The target is a sensor histidine kinase from a Planctomycetota bacterium.

Target sequence: MPAPELKSKSRRSLHAPALAELRVALRAFARGSEHARHHTAPRATEGGADALAEARRLARELDDLIAYERAPRLRRVQCSAREIALAARLSLPKAWRTRLLIVQDGLDLPLCTDGALAARALSRLLHNAFEAGSEFVLLSAARRGARVCFSVLDRAPGHGIALERAPEPFAVARAGHAGIGLALAWREAHALDGRVELSRLQGGGTRAQLELRVEANGRPRR

Starting binder: MKVDLNKLSKEEVKALLRERLRLGSAGSSNSGVPDVIQEALDKGILTFDEVAEILMEHKKEVEEAQ

The predicted pose of the binder on its target:
Amino acid sequence: MPAPELKSKSRRSLHAPALAELRVALRAFARGSEHARHHTAPRATEGGADALAEARRLARELDDLIAYERAPRLRRVQCSAREIALAARLSLPKAWRTRLLIVQDGLDLPLCTDGALAARALSRLLHNAFEAGSEFVLLSAARRGARVCFSVLDRAPGHGIALERAPEPFAVARAGHAGIGLALAWREAHALDGRVELSRLQGGGTRAQLELRVEANGRPRR
Amino acid sequence: MKVDLNKLSKEEVKALLRERLRLGSAGSSNSGVPDVIQEALDKGILTFDEVAEILMEHKKEVEEAQ
Repeated sequence: MPAPELKSKSRRSLHAPALAELRVALRAFARGSEHARHHTAPRATEGGADALAEARRLARELDDLIAYERAPRLRRVQCSAREIALAARLSLPKAWRTRLLIVQDGLDLPLCTDGALAARALSRLLHNAFEAGSEFVLLSAARRGARVCFSVLDRAPGHGIALERAPEPFAVARAGHAGIGLALAWREAHALDGRVELSRLQGGGTRAQLELRVEANGRPRR
Repeated sequence: MKVDLNKLSKEEVKALLRERLRLGSAGSSNSGVPDVIQEALDKGILTFDEVAEILMEHKKEVEEAQ
């Protein structure tokens, strides 16, 4: 978020190095916490632990916003639904991996796509399902004409948000979460000439589908 | 041939899903498991928990056979 009005408004004494310094410091703080750069135990006081968790979350949101601004660069390769599903599974915390139920039928489906970007998009759908509070998440893949559809199913109550709208940053109302992860999945799918669709399951829960073309069509860079 | 799940009882749909999972594990390709799951959930014939239980049972059976 540039603040040119801050720069133009204060010629003599104020300039926006404080804002720029804050952005740098916030990112460094978040990375230092991730690497356990503080060699001491995580011994923050109760109020300090809350502040650290909030700063980490804000830094992650800033990183997501930066990624949202960048256009993905495609590297199409021959891969399988299995490779994409397993790569997405590895992105999950270990505690979630045992709660992910992967249907084996359909995993040998081949496709020519950017497998790493596809796995990233799928990973965002998996994170969304677990963060919504589902104890188990189901993942399957099936061929639908010229597309392979990955389906992520969860049982989170009250998950029926505006499913008919394309996800926009922060459009999805969710406690403790910005909607940017789902918007990123939508952008990544769109860059792959695919899409993300959400629908409600009868009896509660959400189905998130990542649809990818089986054959790569050269997408214009834009 | 596609089976109309509305013509089956809940227990028959569960049995169908278990059979299709078994066929897939025995090396039958294209056993249709994702389609059965999607239709059963879309039509409310099975709940998510019922499907998850069947999948966990199957995974355990496959692991014990190895």

All structures and outcomes here come from a prediction model rather than from measurement, and real binding may differ.

## Mutant 1: F48G/L55S

The double swap F48G/L55S ranks far worse than the starting design. Both positions lie in binder helix 3, where F48 rests against the target's F136, L138, L153, D154 and R155, and L55 covers L101, V103 and L138. The mutant cannot be placed reliably, probably because so much nonpolar surface is gone, though neither swap can be blamed individually.

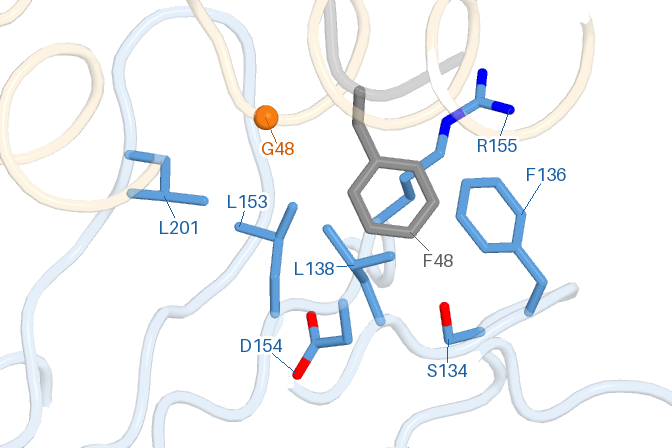
F48G, with the old side chain gray, the new residue orange, and target residues including F136, L138 and L153 blue. Each close-up shows one of several predicted models, with close polar atoms joined by dashes; a bond that most other predictions lack is treated as absent in the text.

## Mutant 2: G27S/F48H

Predicted affinity is lower with G27S/F48H. Binder loop position 27 has no lasting target contact with either residue. H48 keeps most of phenylalanine's neighbors but trades packing against the target's L153 for a hydrogen bond to its backbone. A polar ring may suit this greasy patch less well, although G27S could also contribute.

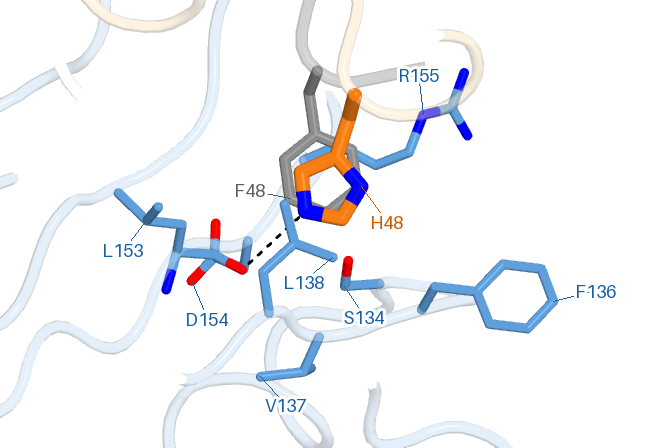
F48H among target residues F136, L138, L153 and R155.

## Mutant 3: V33Q/K43L

By the model, V33Q/K43L is far less likely to bind. In the parent, V33 of helix 2 nestles against the target's V103 and D105 and hydrogen-bonds to D105 through its backbone, while K43 only grazes Q202. The mutant has no dependable pose. Losing the compact, nonpolar valine is the likelier cause, but this pair alone cannot show it.

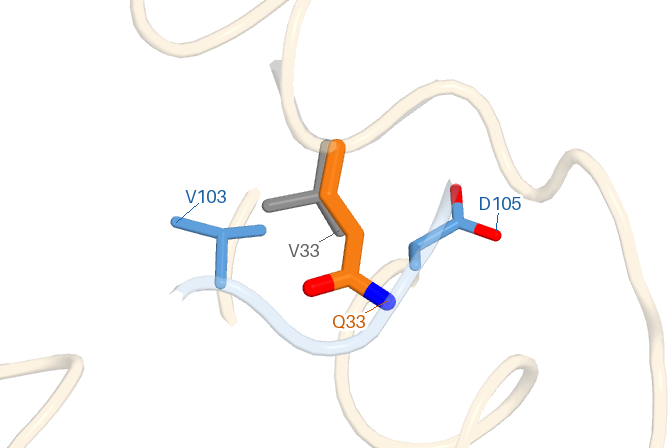
V33Q beside target residues V103 and D105.

## Mutant 4: G32K

G32K ranks about level with the parent. The backbone hydrogen bonds from binder loop residues 31 and 32 to the target's D105 disappear, and the lysine just brushes that aspartate. Attraction between the opposite charges might offset the loss, but no salt bridge forms.

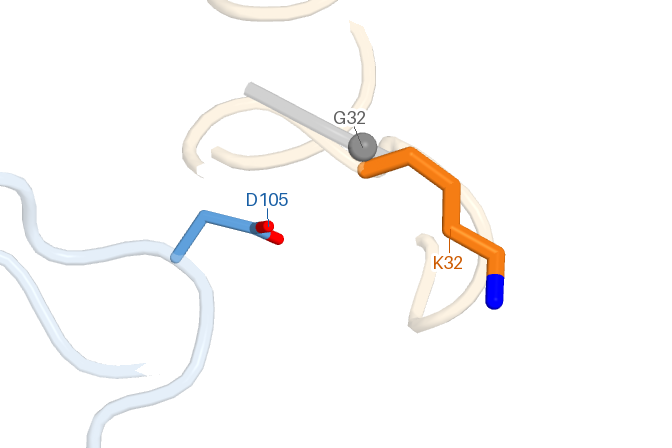
G32K near target residue D105.

## Mutant 5: K43L

On its own, K43L is predicted to boost binding, and this mutant becomes the parent. Leucine, like lysine, only skims the target's Q202, so contacts do not explain the gain. Removing a positive charge may help near an arginine-rich surface. The result also points to V33Q as the damaging swap in mutant 3.

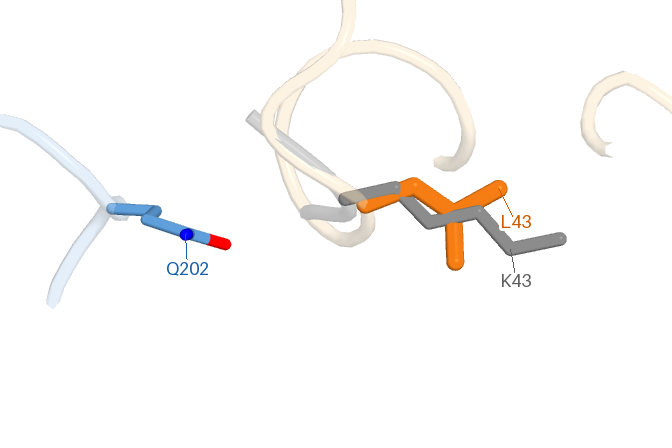
K43L near target residue Q202.

## Mutant 6: A52E

Predicted affinity is far lower for A52E. The small helix 3 alanine lightly touches the target's L101 and L138. Glutamate instead reaches E135 and F136, hydrogen-bonding to the E135 backbone and forming a salt bridge with R155. Meanwhile, binder D49 stops packing against R155, and Q38 loses the hydrogen bond to R144 that it makes in the parent. A larger, charged residue seems to fit poorly beside the leucines.

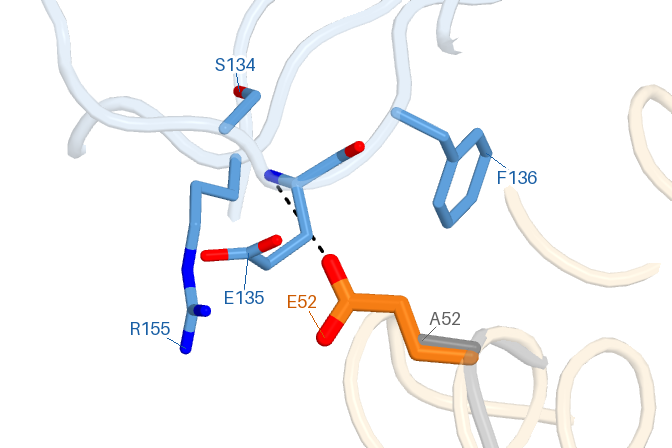
A52E with target residues E135, F136 and R155, the old binder superimposed on the new pose.

## Mutant 7: G24N

G24N is superior by the score and is carried forward. Glycine in helix 1 makes no persistent contact, whereas asparagine lies against the target's D105 and hydrogen-bonds to both its side chain and its backbone. Binder S31 gives up its side-chain bond to D105, apparently a worthwhile exchange for an amide that can both donate and accept hydrogen bonds.

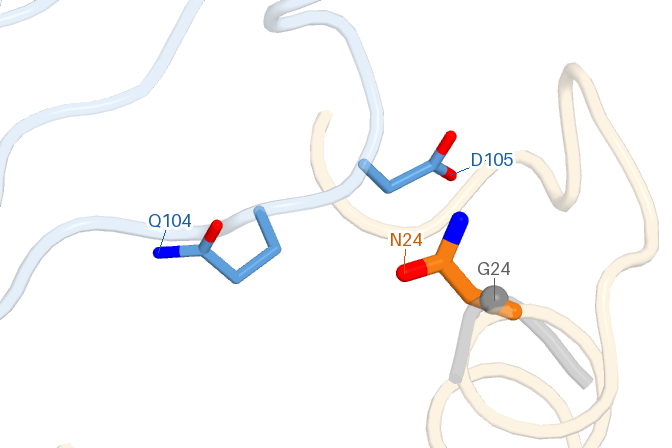
G24N beside target residues Q104 and D105.

## Mutant 8: S31V/M56L

S31V/M56L ranks better, making it the new parent. V31 preserves the loop's backbone bond to the target's D105, which needs no serine hydroxyl. L56 covers L101 and F136 as methionine did, and neighboring binder L55 gains contact with L101. Snugger nonpolar packing by helix 3 is a plausible reason, but the credit cannot be divided between the swaps.

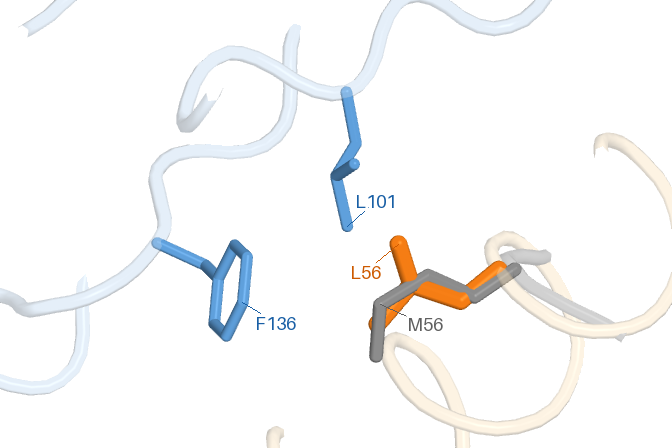
M56L against target residues L101 and F136.

## Mutant 9: P34E/F48Y

Together, P34E/F48Y are predicted to diminish binding. The helix 2 proline sits against the target's V103, D105, S140, A141 and A142. Glutamate retains only the A142 packing and hydrogen-bonds to S140. Y48 stays in its pocket, reaching L201 and bonding to the F136 backbone, while binder Q38 switches from R144 to R207. The lost proline packing looks costly, though the pair leaves that uncertain.

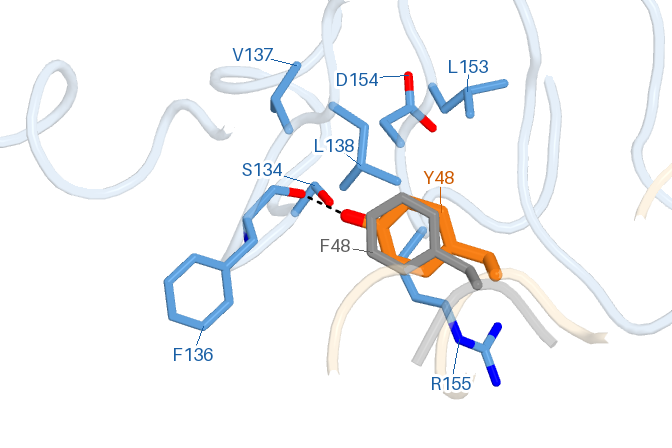
F48Y among target residues F136, L138, L153 and R155.

## Mutant 10: D35L

With D35L, predicted affinity is essentially unchanged, and the parent stays. D35 of helix 2 forms a salt bridge with the target's R144 in the starting design, but in this parent it is only marginally in touch with A142 and R144. Leucine is equally distant, suggesting that the charge now contributes little.

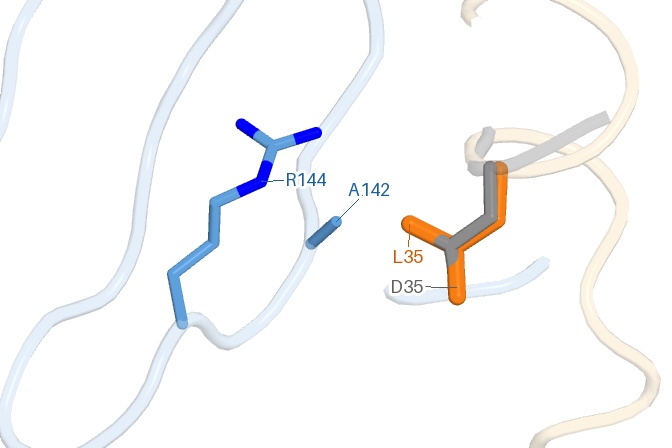
D35L near target residues A142 and R144.

## Mutant 11: F48L

The model finds F48L about as likely to bind as the parent. Leucine meets the same target residues as phenylalanine, so an aromatic ring appears dispensable. Helix 3 adjusts around it: A52 gains contact with the target's F136, while V51, L55 and L56 lose contact with L138, L101 and F136, respectively. The swap is not kept.

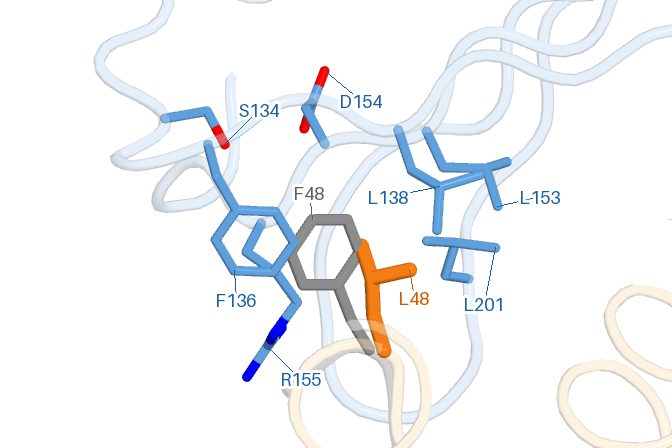
F48L among target residues F136, L138, L153 and L201.

## Mutant 12: N24K/V31I

N24K/V31I is inferior by the score. K24 lies along the target's Q104 and D105 and forms a salt bridge with D108, but asparagine's hydrogen bonds to D105 are gone. I31 keeps the backbone bond that valine made. The new ion pair may be a poor substitute for those hydrogen bonds, although the bulkier isoleucine is not ruled out.

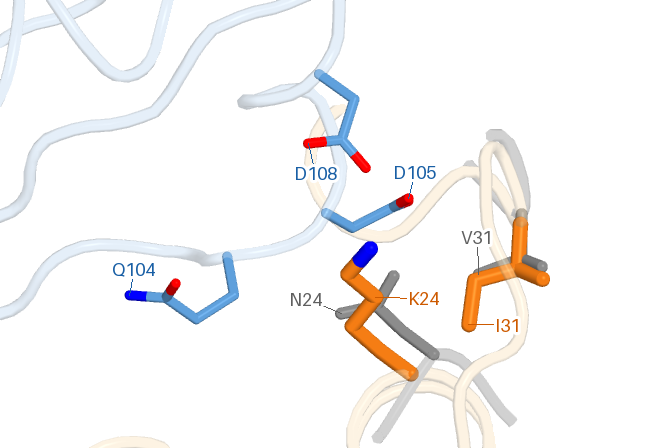
N24K/V31I with target residues Q104, D105 and D108.

## Mutant 13: D35E/Q38D

The ranking hardly moves with D35E/Q38D. In helix 2, D38 replaces glutamine's hydrogen bond to the target's R144 with salt bridges to R144 and R207. The longer E35, however, brings its negative charge close to the target's D105. Attraction and repulsion may cancel, or neither may matter much.

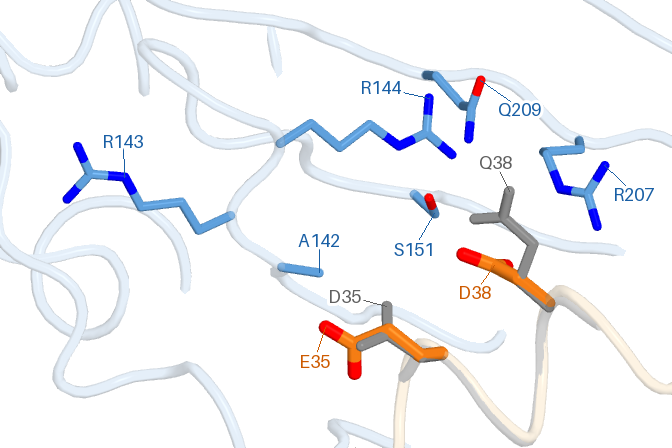
Q38D and D35E near target residues A142, R144 and R207.

## Mutant 14: F48S

F48S is predicted to diminish binding sharply. Serine makes only glancing contact with the target's L138, D154, R155, L201 and G204, leaving phenylalanine's pocket largely empty. New contact between binder L41 and target L153 does not make up for it. This single swap supports the need for a bulky, mostly nonpolar residue at 48.

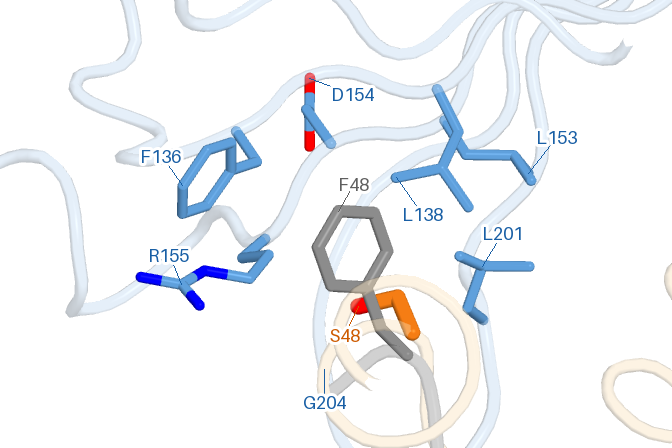
F48S among target residues F136, L138, L153 and R155.

## Mutant 15: F48Y

Alone, F48Y leaves predicted affinity about the same and is not adopted. Tyrosine keeps most of the ring's packing, adds the target's L201 and hydrogen-bonds to the F136 backbone, while binder L55 loses touch with L101. The hydroxyl is evidently tolerated, which implicates P34E in the decline of mutant 9.

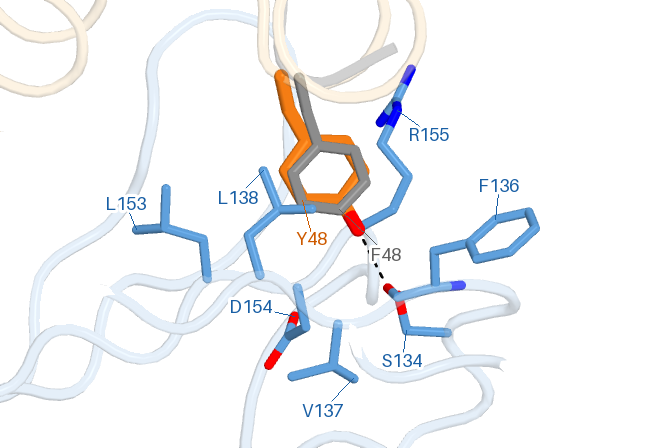
F48Y with target residues F136, L138, L153 and D154.

## Mutant 16: G32I

G32I ranks far worse. Isoleucine leans on the target's I102 and Q104, and the pose shifts. Binder V31 and V33 now pair with the I102 backbone, while N30 and residue 32 lose their backbone bonds to D105, and N24 loses its packing there and its bond to the D105 backbone. Since lysine was tolerated in an earlier parent, the trouble may be isoleucine's branching near the backbone or its nonpolar character, rather than size alone.

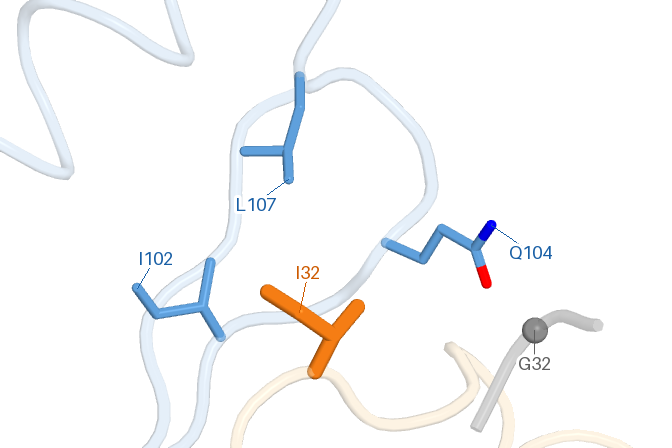
G32I with target residues I102, Q104 and L107, the old binder superimposed on the new pose.

## Mutant 17: Q38N

By the score, Q38N is on a par with the parent. The shorter amide hydrogen-bonds to the target's R207 instead of R144, so either arginine seems an adequate partner for this helix 2 position.

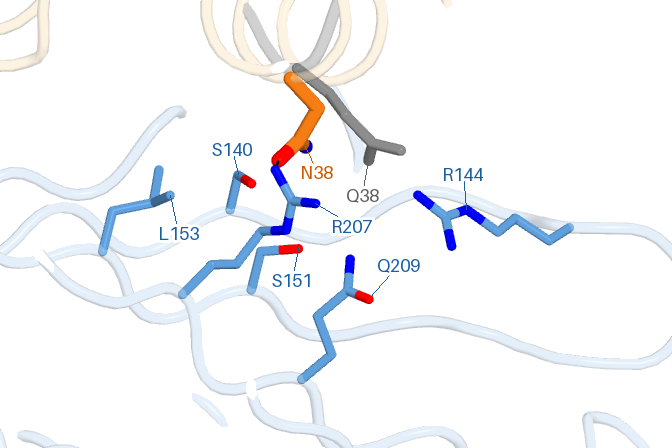
Q38N near target residues R144 and R207.

## Mutant 18: L41M

L41M makes no clear difference to predicted binding. In the parent, this helix 2 leucine only grazes the target's L153 and Q202. The longer methionine settles against L153 and L201, but the extra contact brings no gain, perhaps because a flexible side chain costs more to hold still.

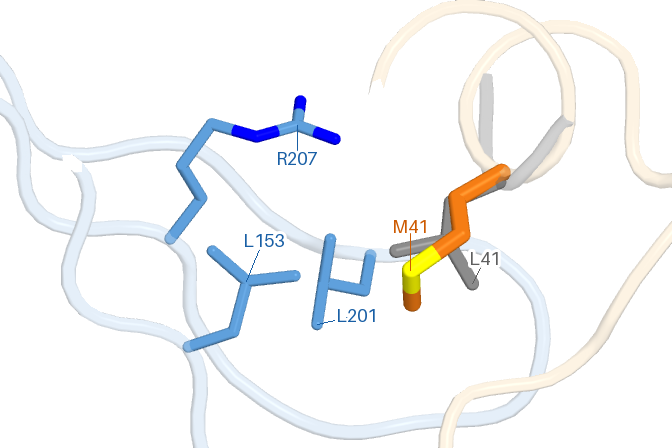
L41M beside target residues L153, L201 and R207.

## What the predictions favor

The best design is mutant 8, which carries G24N/S31V/K43L/M56L. It ranks far better than the starting design, and its interface is predicted with confidence.

Final binder: MKVDLNKLSKEEVKALLRERLRLNSAGSSNVGVPDVIQEALDLGILTFDEVAEILLEHKKEVEEAQ

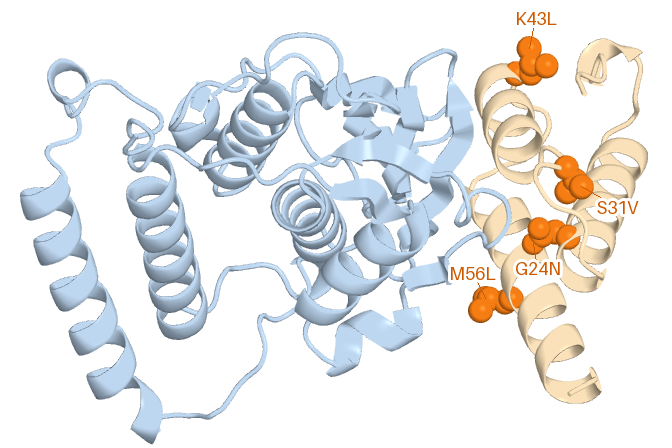
The final complex, with the target pale blue, the binder pale orange, and side chains that differ from the start as orange spheres.

The predictions favor nonpolar cover from helix 3 over the target's L101, V103, F136, L138 and L153. Binder position 48 needs a bulky, mostly nonpolar side chain, with phenylalanine, leucine and tyrosine about equal. V51, L55 and L56 extend the cover, and alanine is preferred to glutamate at 52.

The target's D105 is the polar anchor, held by N24 and the backbone of binder residues 30 to 33. The model favors asparagine at 24, glycine as a safe choice at 32, and compact, nonpolar V33 and P34 against the target's V103. At the edges, binder D42 and D49 pair with the target's R207 and R155, though neither was varied. Leucine ranks above lysine at 43, and positions 35, 38 and 41 tolerate the swaps tried.

The changes to avoid are a small polar residue at 48, isoleucine at 32, glutamate at 52, and probably glutamine at 33 or glutamate at 34. In these predictions, a new salt bridge or hydrogen bond does not pay for disturbing the nonpolar packing or the hold on D105.